# A helical minibinder on a Bacteroidota single-stranded DNA-binding protein

The surface covered by this binder was a stretch of beta strands and adjoining loops on a single-stranded DNA-binding protein from Bacteroidota, where exposed aromatic side chains lay among basic ones. The 71-residue minibinder met it mainly with helices 1 and 2. All structures and outcomes here were computed, not measured.

Target sequence: MNIIGRLTKDASLHTLGNGRQVVNFSIAVSEQYHGKEGQSIQRTEYFDCAYWISPGVAAILTKGALVELTGFVSARAWVRKDGEAVAGLKFHTSRIKLHQGGKKQQAALDTARHPATADINSQEDLPF

Starting binder: GGGEEEEELSPEDRAMIMEELYDAMEIYERARRRGMYRMAREFWRQIRVLLEMLGRAYPLPDEVWEFLEAQ

A model of the two together, with the target as the first chain:
């Protein structure tokens, strides 16, 4: 399953006690459609994403970056400490493709001859 | 001991990794059952990474051992 959206803020790195890191980020996926009365309606869905395979990707995951994510979506609901029920969409990210950099990265890319599409997935030692 | 030491995971980090591990295991099995072998391989890679993050200091639950043995 693939989704395409823009980062709502710079990705964060969470450093574990053993020095390993996970990349956490949120993307906004927007679509526009017409209502029954012909008005333009925009719906935005937010996905909470985590990427465990390569923490170095956080450097290119900046606010506003346009990314394509490969993985699996799940809906999660839980009850917070105050008793409030909360629901959200979680995207289990297995691959990331950068289509367009964020504000800081966009300014750097504007000085380059062309932007590059990044494929940052690699793996060895698979069972099949 | 020598001069080599691996830092321990906090209980919070361990719980987070375990939750992600169970999720990845479910996704992997669902993908394999549906013939989505590319996705299954990608989530197997994620399972391996999560197990490496846990290290050898933490005993794995029986469900995880049974899953690994079935592969």
């Amino acid at each position: 399953m693939n989704i395409i959206g823009r980062l709502t803020k710079d990705a964060s790195l969470h450093t574990l006690g053993n020095g390993r890191q996970v990349v956490n980020f949120s993307i906004a996926v927007s679509e526009q459609y017409h209502g029954k009365e012909g008005q333009s309606i925009q719906r935005t869905e937010y996905f909470d994403c985590a990427y465990w395979i390569s923490p170095g990707v956080a450097a290119i995951l900046t606010k506003g970056a346009l990314v394509e994510l490969t993985g699996f979506v799940s809906a999660r609901a839980w009850v917070r400490k105050d008793g409030e029920a909360v629901a959200g969409l979680k995207f289990h990210t297995s691959r990331i493709k950068l289509h367009q950099g964020g504000k800081k990265q966009q300014a750097a890319l504007d000085t380059a001859r062309h932007p590059a599409t990044a494929d940052i997935n690699s793996q060895e030692d698979l069972p099949f | 001991g020598g001069g080599e030491e691996e830092e321990e995971l906090s209980p919070e980090d361990r719980a987070m990794i375990m939750e992600e591990l169970y999720d990845a295991m479910e996704i992997y099995e669902r993908a394999r059952r549906r013939g989505m072998y590319r996705m299954a391989r990608e989530f197997w890679r994620q399972i391996r990474v999560l197990l490496e993050m846990l290290g050898r200091a933490y005993p794995l639950p029986d469900e995880v051992w049974e899953f690994l043995e079935a592969q």

Each round was compared with the template, meaning the best design up to that point.

## Helix 2 and the N-terminal loop

Round 1 put tyrosine in place of binder Glu42, and the modeled complex suggested little change in binding. The glutamate, on helix 2, had hydrogen-bonded to target Ser94 and formed a salt bridge with target Arg95. Tyrosine kept only the packing against Ser94. A new salt bridge between binder Glu19 and target Arg76 may have offset the loss.

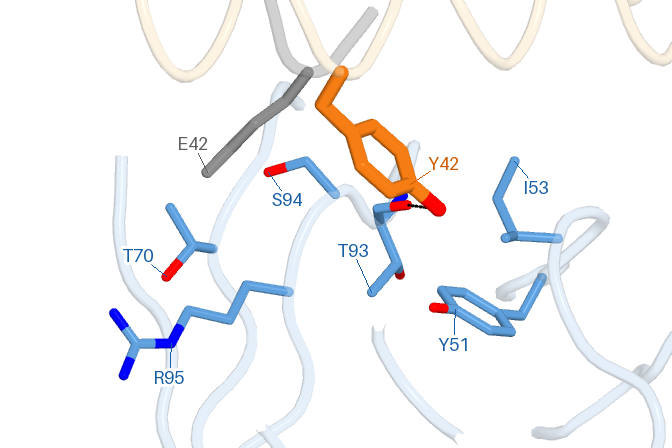
Tyrosine in place of binder Glu42 near target Ser94 and Arg95, with the old side chain gray, the new one orange and target residues blue. These views use one predicted model apiece and draw its polar contacts as dashes; some don't hold up in repeat predictions, and the text doesn't count them.

Round 2, with methionine in place of binder Arg41, was probably neutral for predicted binding. The arginine had rested against Leu126 in the target's C-terminal tail, whereas methionine found no lasting partner. That tail contact appeared to be worth little.

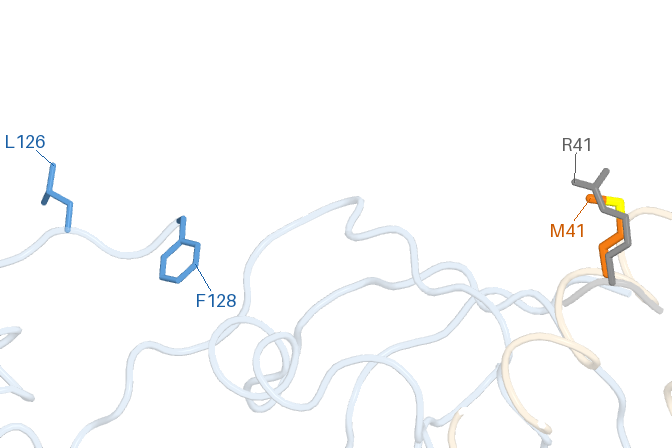
Methionine in place of binder Arg41, with target Leu126 and Phe128.

In round 3, glutamine in place of binder Arg45 had an essentially neutral computed effect. Arginine had packed against target Ile53 and Ser122 and hydrogen-bonded to the Ser122 backbone. The shorter glutamine retained only Ile53, again suggesting that the tail was dispensable.

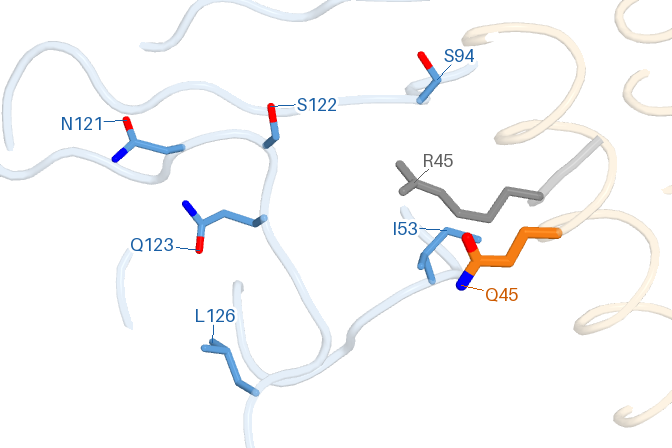
Glutamine in place of binder Arg45, with target Ile53 and Ser122.

The round 4 variant, leucine in place of binder Glu8, was predicted to leave affinity about where it was. Both side chains merely grazed target Gly17 and Asn18 from the binder's N-terminal loop, so leucine presumably had little surface to bury. The starting design remained the template.

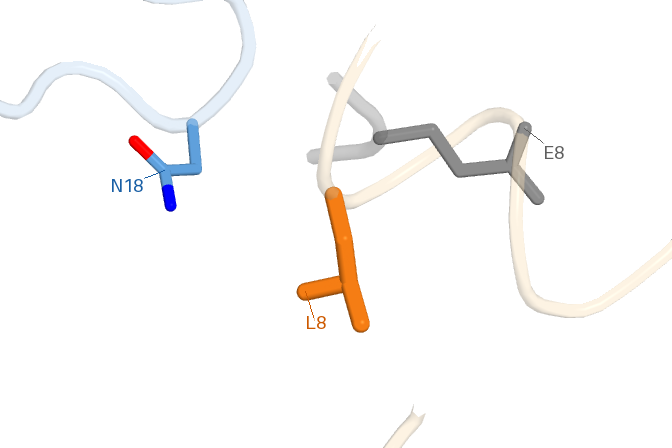
Leucine in place of binder Glu8, beside target Asn18.

## The strands around target His92 and Ser94

Round 5 put tyrosine in place of binder Phe43, and the model suggested looser binding. The phenylalanine, on helix 2, had nestled against target Gly71, Phe72, His92 and Ser94. The variant could not be placed on the target with confidence, so its contacts were unknown. A plausible reading was that this snug site had no room or hydrogen-bond partner for an added hydroxyl.

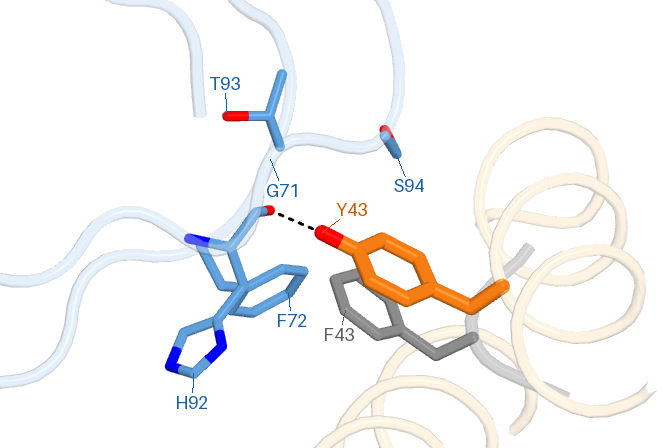
Tyrosine in place of binder Phe43, with target Gly71, Phe72, His92 and Ser94.

Round 6 combined lysine in place of binder Glu20 with arginine in place of binder Glu52, and by prediction this was probably a worse binder. Glu20, on helix 1, had lain against target Trp52 and paired with target Lys90, while Glu52 only brushed target Arg20. Again no reliable pose emerged. Both mutations brought positive charge toward basic target residues, making repulsion a likely cause, but their shares could not be separated.

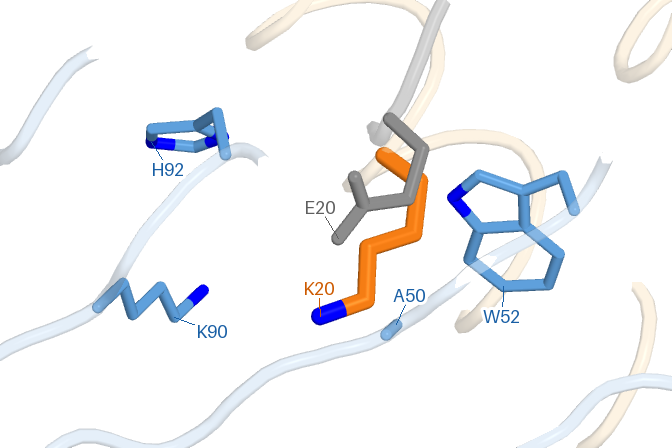
Lysine in place of binder Glu20, with target Trp52, Lys90 and His92.

In round 7, isoleucine in place of binder Gln46 had a favorable predicted effect on binding. The glutamine had scarcely reached target Trp52 and Thr93, whereas isoleucine packed against target Ile53 and Ser94. A branched hydrocarbon probably filled this space better than an amide, which is costly to strip of water. Elsewhere, binder Leu9 picked up target Asn18, binder Glu19 paired with target Arg76, and binder Asp23 lost its salt bridge to target Lys90. This design became the template.

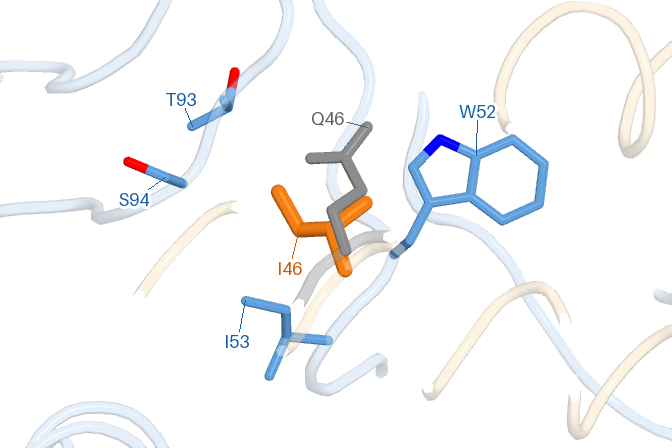
Isoleucine in place of binder Gln46, with target Trp52, Ile53, Thr93 and Ser94.

## Helix 1 and the patch around target Trp52

The round 8 variant carried histidine in place of binder Asp13 and glutamate in place of binder Asp23, and was predicted to reduce affinity sharply. Histidine stayed against target Leu16 but lost the aspartate's hydrogen bond to target His14. At position 23, the salt bridge moved from target Arg76 to Lys90, and binder Met16 also slipped off target Trp52. Helix 1 may have been seated less well, though neither mutation could be blamed individually.

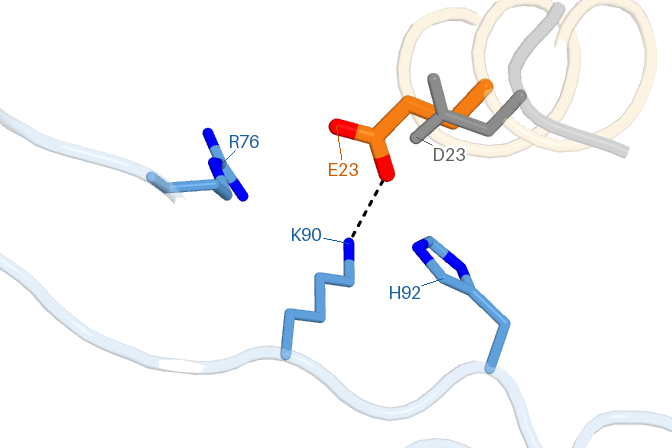
Glutamate in place of binder Asp23, with target Arg76, Lys90 and His92.

Round 9 put tyrosine in place of binder Met16, and the modeled complex pointed to weaker binding. Tyrosine kept the methionine's packing on target Trp52 and even added a hydrogen bond to target Asn24, so the local contacts did not explain the result. Contacts with Leu126 and Phe128 in the target's tail disappeared, perhaps because the rigid ring shifted the binder.

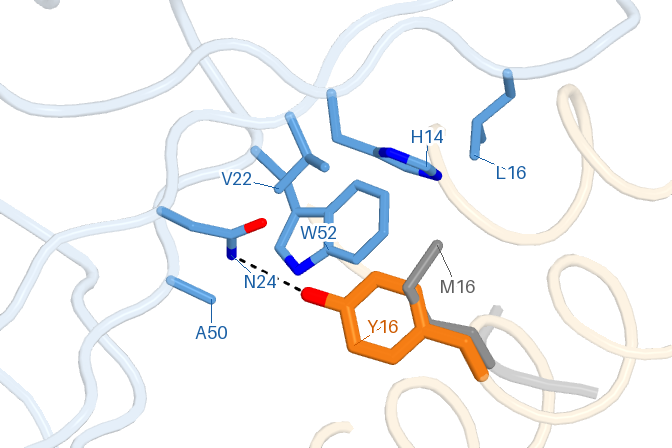
Tyrosine in place of binder Met16, with target His14, Asn24 and Trp52.

Round 10, with phenylalanine in place of binder Met53, probably gave a better binder according to the prediction. The methionine, on helix 2, had packed against target Arg20 and Trp52, with its backbone hydrogen-bonded to target Asn18. Phenylalanine preserved all of that and also reached target Leu16 and Gln21. Its broad, flat ring seemed to cover this patch more fully, and the mutation joined Ile46 in the template.

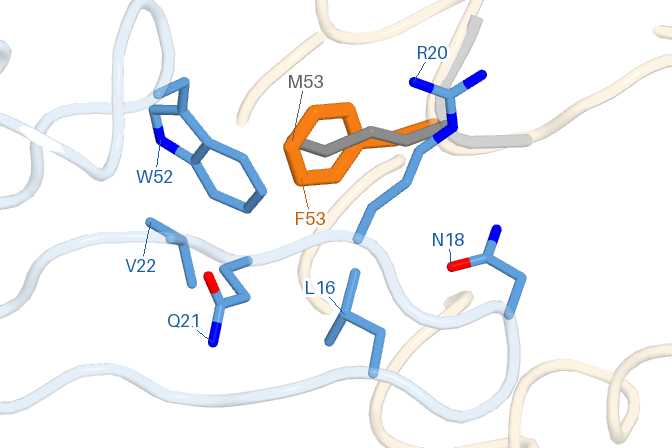
Phenylalanine in place of binder Met53, with target Leu16, Asn18, Arg20, Gln21 and Trp52.

## The rim of the interface and the binder's ends

In round 11, lysine in place of binder Glu6 had a roughly neutral effect on modeled binding. The glutamate had skimmed the target loop from Gly17 to Gly19, and lysine skimmed only Asn18. So far out on the binder's N-terminal loop, even a charge reversal apparently mattered little.

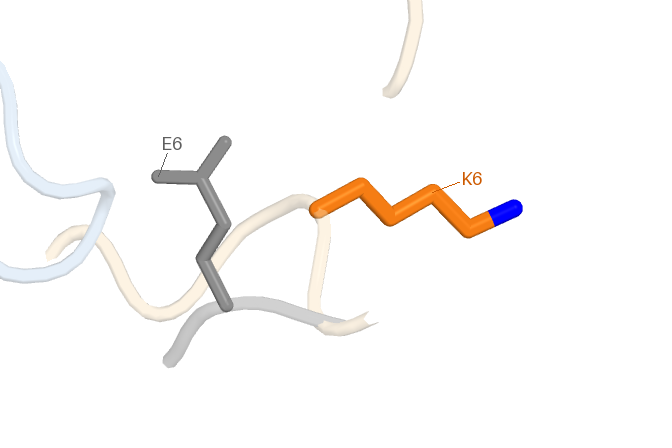
Lysine in place of binder Glu6, with the old binder laid onto the new pose and no target residue close enough to draw.

The round 12 variant had glycine in place of binder Glu8 and aspartate in place of binder Glu42, and was predicted to enhance affinity. Position 8 stayed on the fringe of the target's Gly17 loop. Aspartate kept the hydrogen bond to target Ser94 and the salt bridge to target Arg95, though it no longer packed against Arg95, and binder Arg41 came near that like charge.

These contacts gave no clear reason for the gain. The shorter acid may have held its partners with less loss of freedom, or glycine may have relaxed the loop. Neither mutation was tested alone, and both entered the template.

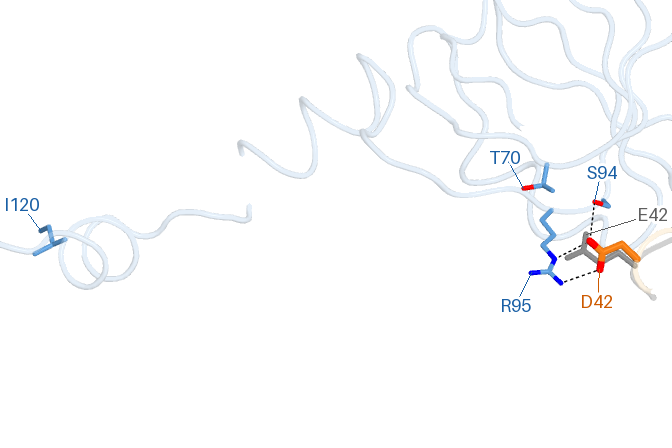
Aspartate in place of binder Glu42, with target Ser94 and Arg95.

Round 13 put glutamate in place of binder Asp13 and leucine in place of binder Met39, and the model suggested about the same binding. The longer acid stayed against target Leu16 but traded the hydrogen bond to target His14 for one to the backbone of target Gly17. On helix 2, leucine touched target Gly71 where methionine had touched Phe72. These looked like even exchanges, although opposing effects could have canceled.

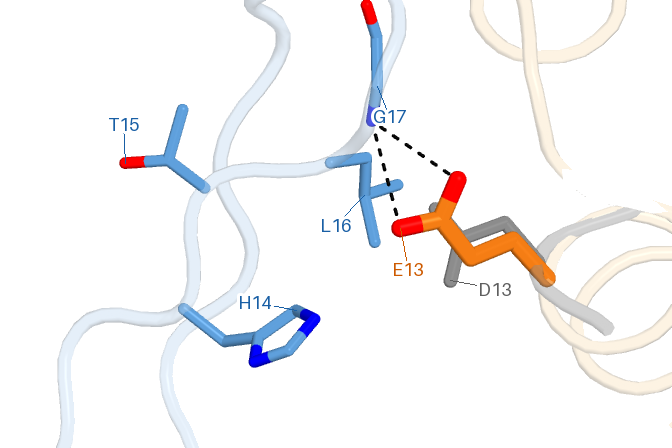
Glutamate in place of binder Asp13, with target His14, Leu16 and Gly17.

Round 14, with alanine in place of binder Glu69, was probably a neutral change in computed binding. This position lay on helix 3, where neither side chain made any persistent contact with the target.

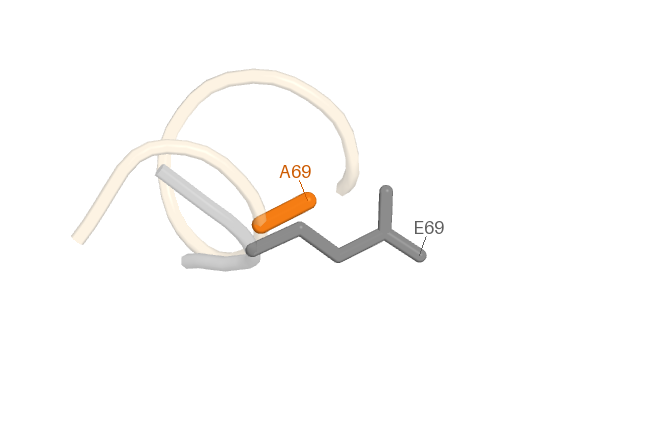
Alanine in place of binder Glu69, with no target residue near enough to draw.

In round 15, threonine in place of binder Glu7 together with arginine in place of binder Met39 had little predicted effect. Threonine gave up a glancing contact with target Gly17. Arginine lay against target Phe72 as methionine had, plausibly using the hydrocarbon part of its long side chain. The round 12 design stayed the template.

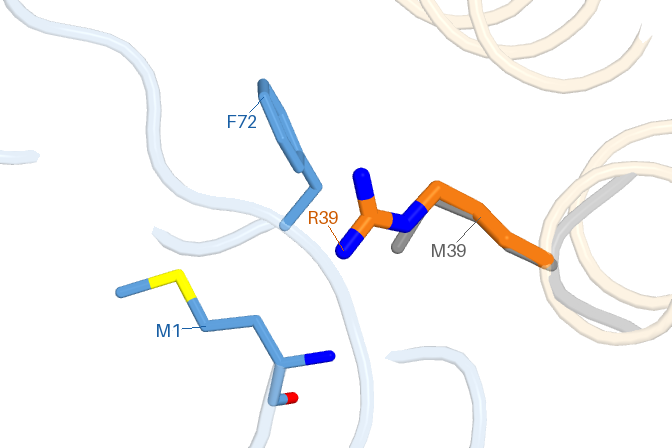
Arginine in place of binder Met39 near target Met1 and Phe72, with the old binder laid onto the new pose.

## Helix 2 beside target Arg20

The round 16 variant, aspartate in place of binder Leu50, was predicted to cause a large drop in affinity. Leucine had packed against target Trp52, and aspartate abandoned it for a salt bridge with target Arg20. The disturbance spread: binder Leu9 left target Leu16, and binder Asp13 and Glu20 lost their hydrogen bonds to target His14 and His92, respectively. The new ion pair apparently could not repay the cost of putting a charge into a hydrophobic cluster.

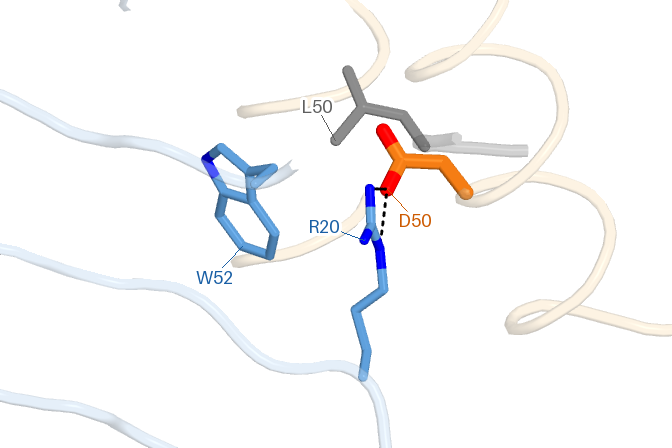
Aspartate in place of binder Leu50, with target Arg20 and Trp52.

Round 17 put isoleucine in place of binder Glu7 and asparagine in place of binder Glu52, and the modeled complex suggested looser binding. Isoleucine lost the faint contact with target Gly17, as threonine had. Glu52 had hydrogen-bonded to target Arg20 through its backbone, and asparagine also made a hydrogen bond to that residue. Removing an acid near the arginine may have hurt, as might asparagine's poor helix propensity, but the two mutations were not separated.

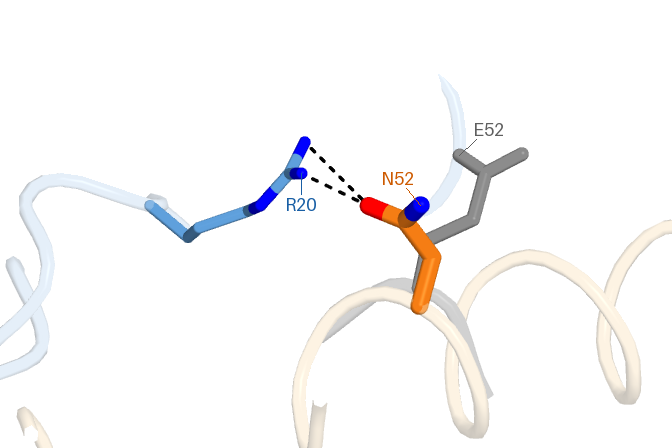
Asparagine in place of binder Glu52, beside target Arg20.

## The interface as a whole

The best design was the round 12 template, carrying Gly8, Asp42, Ile46 and Phe53. It was predicted to bind far better than the starting design, with a confidently modeled interface.

Best binder: GGGEEEEGLSPEDRAMIMEELYDAMEIYERARRRGMYRMARDFWRIIRVLLEFLGRAYPLPDEVWEFLEAQ

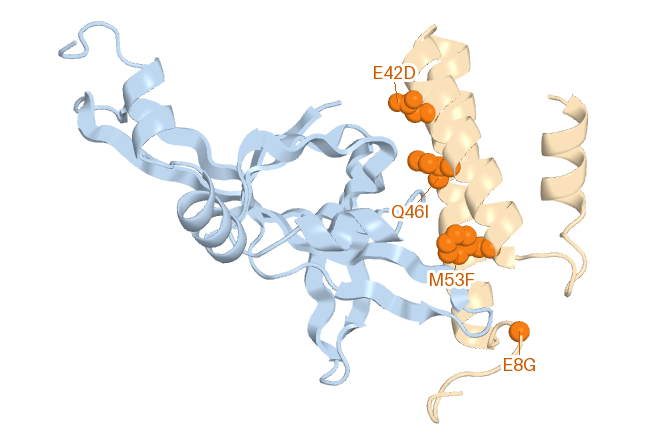
The whole final complex, with the target pale blue, the binder pale orange and side chains that differ from the start as orange spheres.

The predictions favored hydrophobic coverage of target Trp52 and its neighbors. Binder Met16, Ile17, Val49 and Leu50 surrounded that tryptophan, an aromatic ring at binder position 53 extended the cover to target Leu16 and Gln21, and a branched aliphatic residue at position 46 met target Ile53 and Ser94. Binder Phe43 and Ile27 held the neighboring patch at target Phe72 and His92.

Around this core, the favored design matched acids to the target's basic and polar groups: binder Asp13 to target His14, Glu19 to Arg76, Glu20 to Lys90, and Asp42 to Ser94 and Arg95. The binder's N-terminal loop, positions 39, 41 and 45, and position 69 looked comparatively tolerant.

The predictions argued against a charge at binder position 50 and against tyrosine at 16 or 43. On the less certain evidence of paired mutations, they also disfavored replacing the acids at 20 and 52, or combining histidine at 13 with glutamate at 23.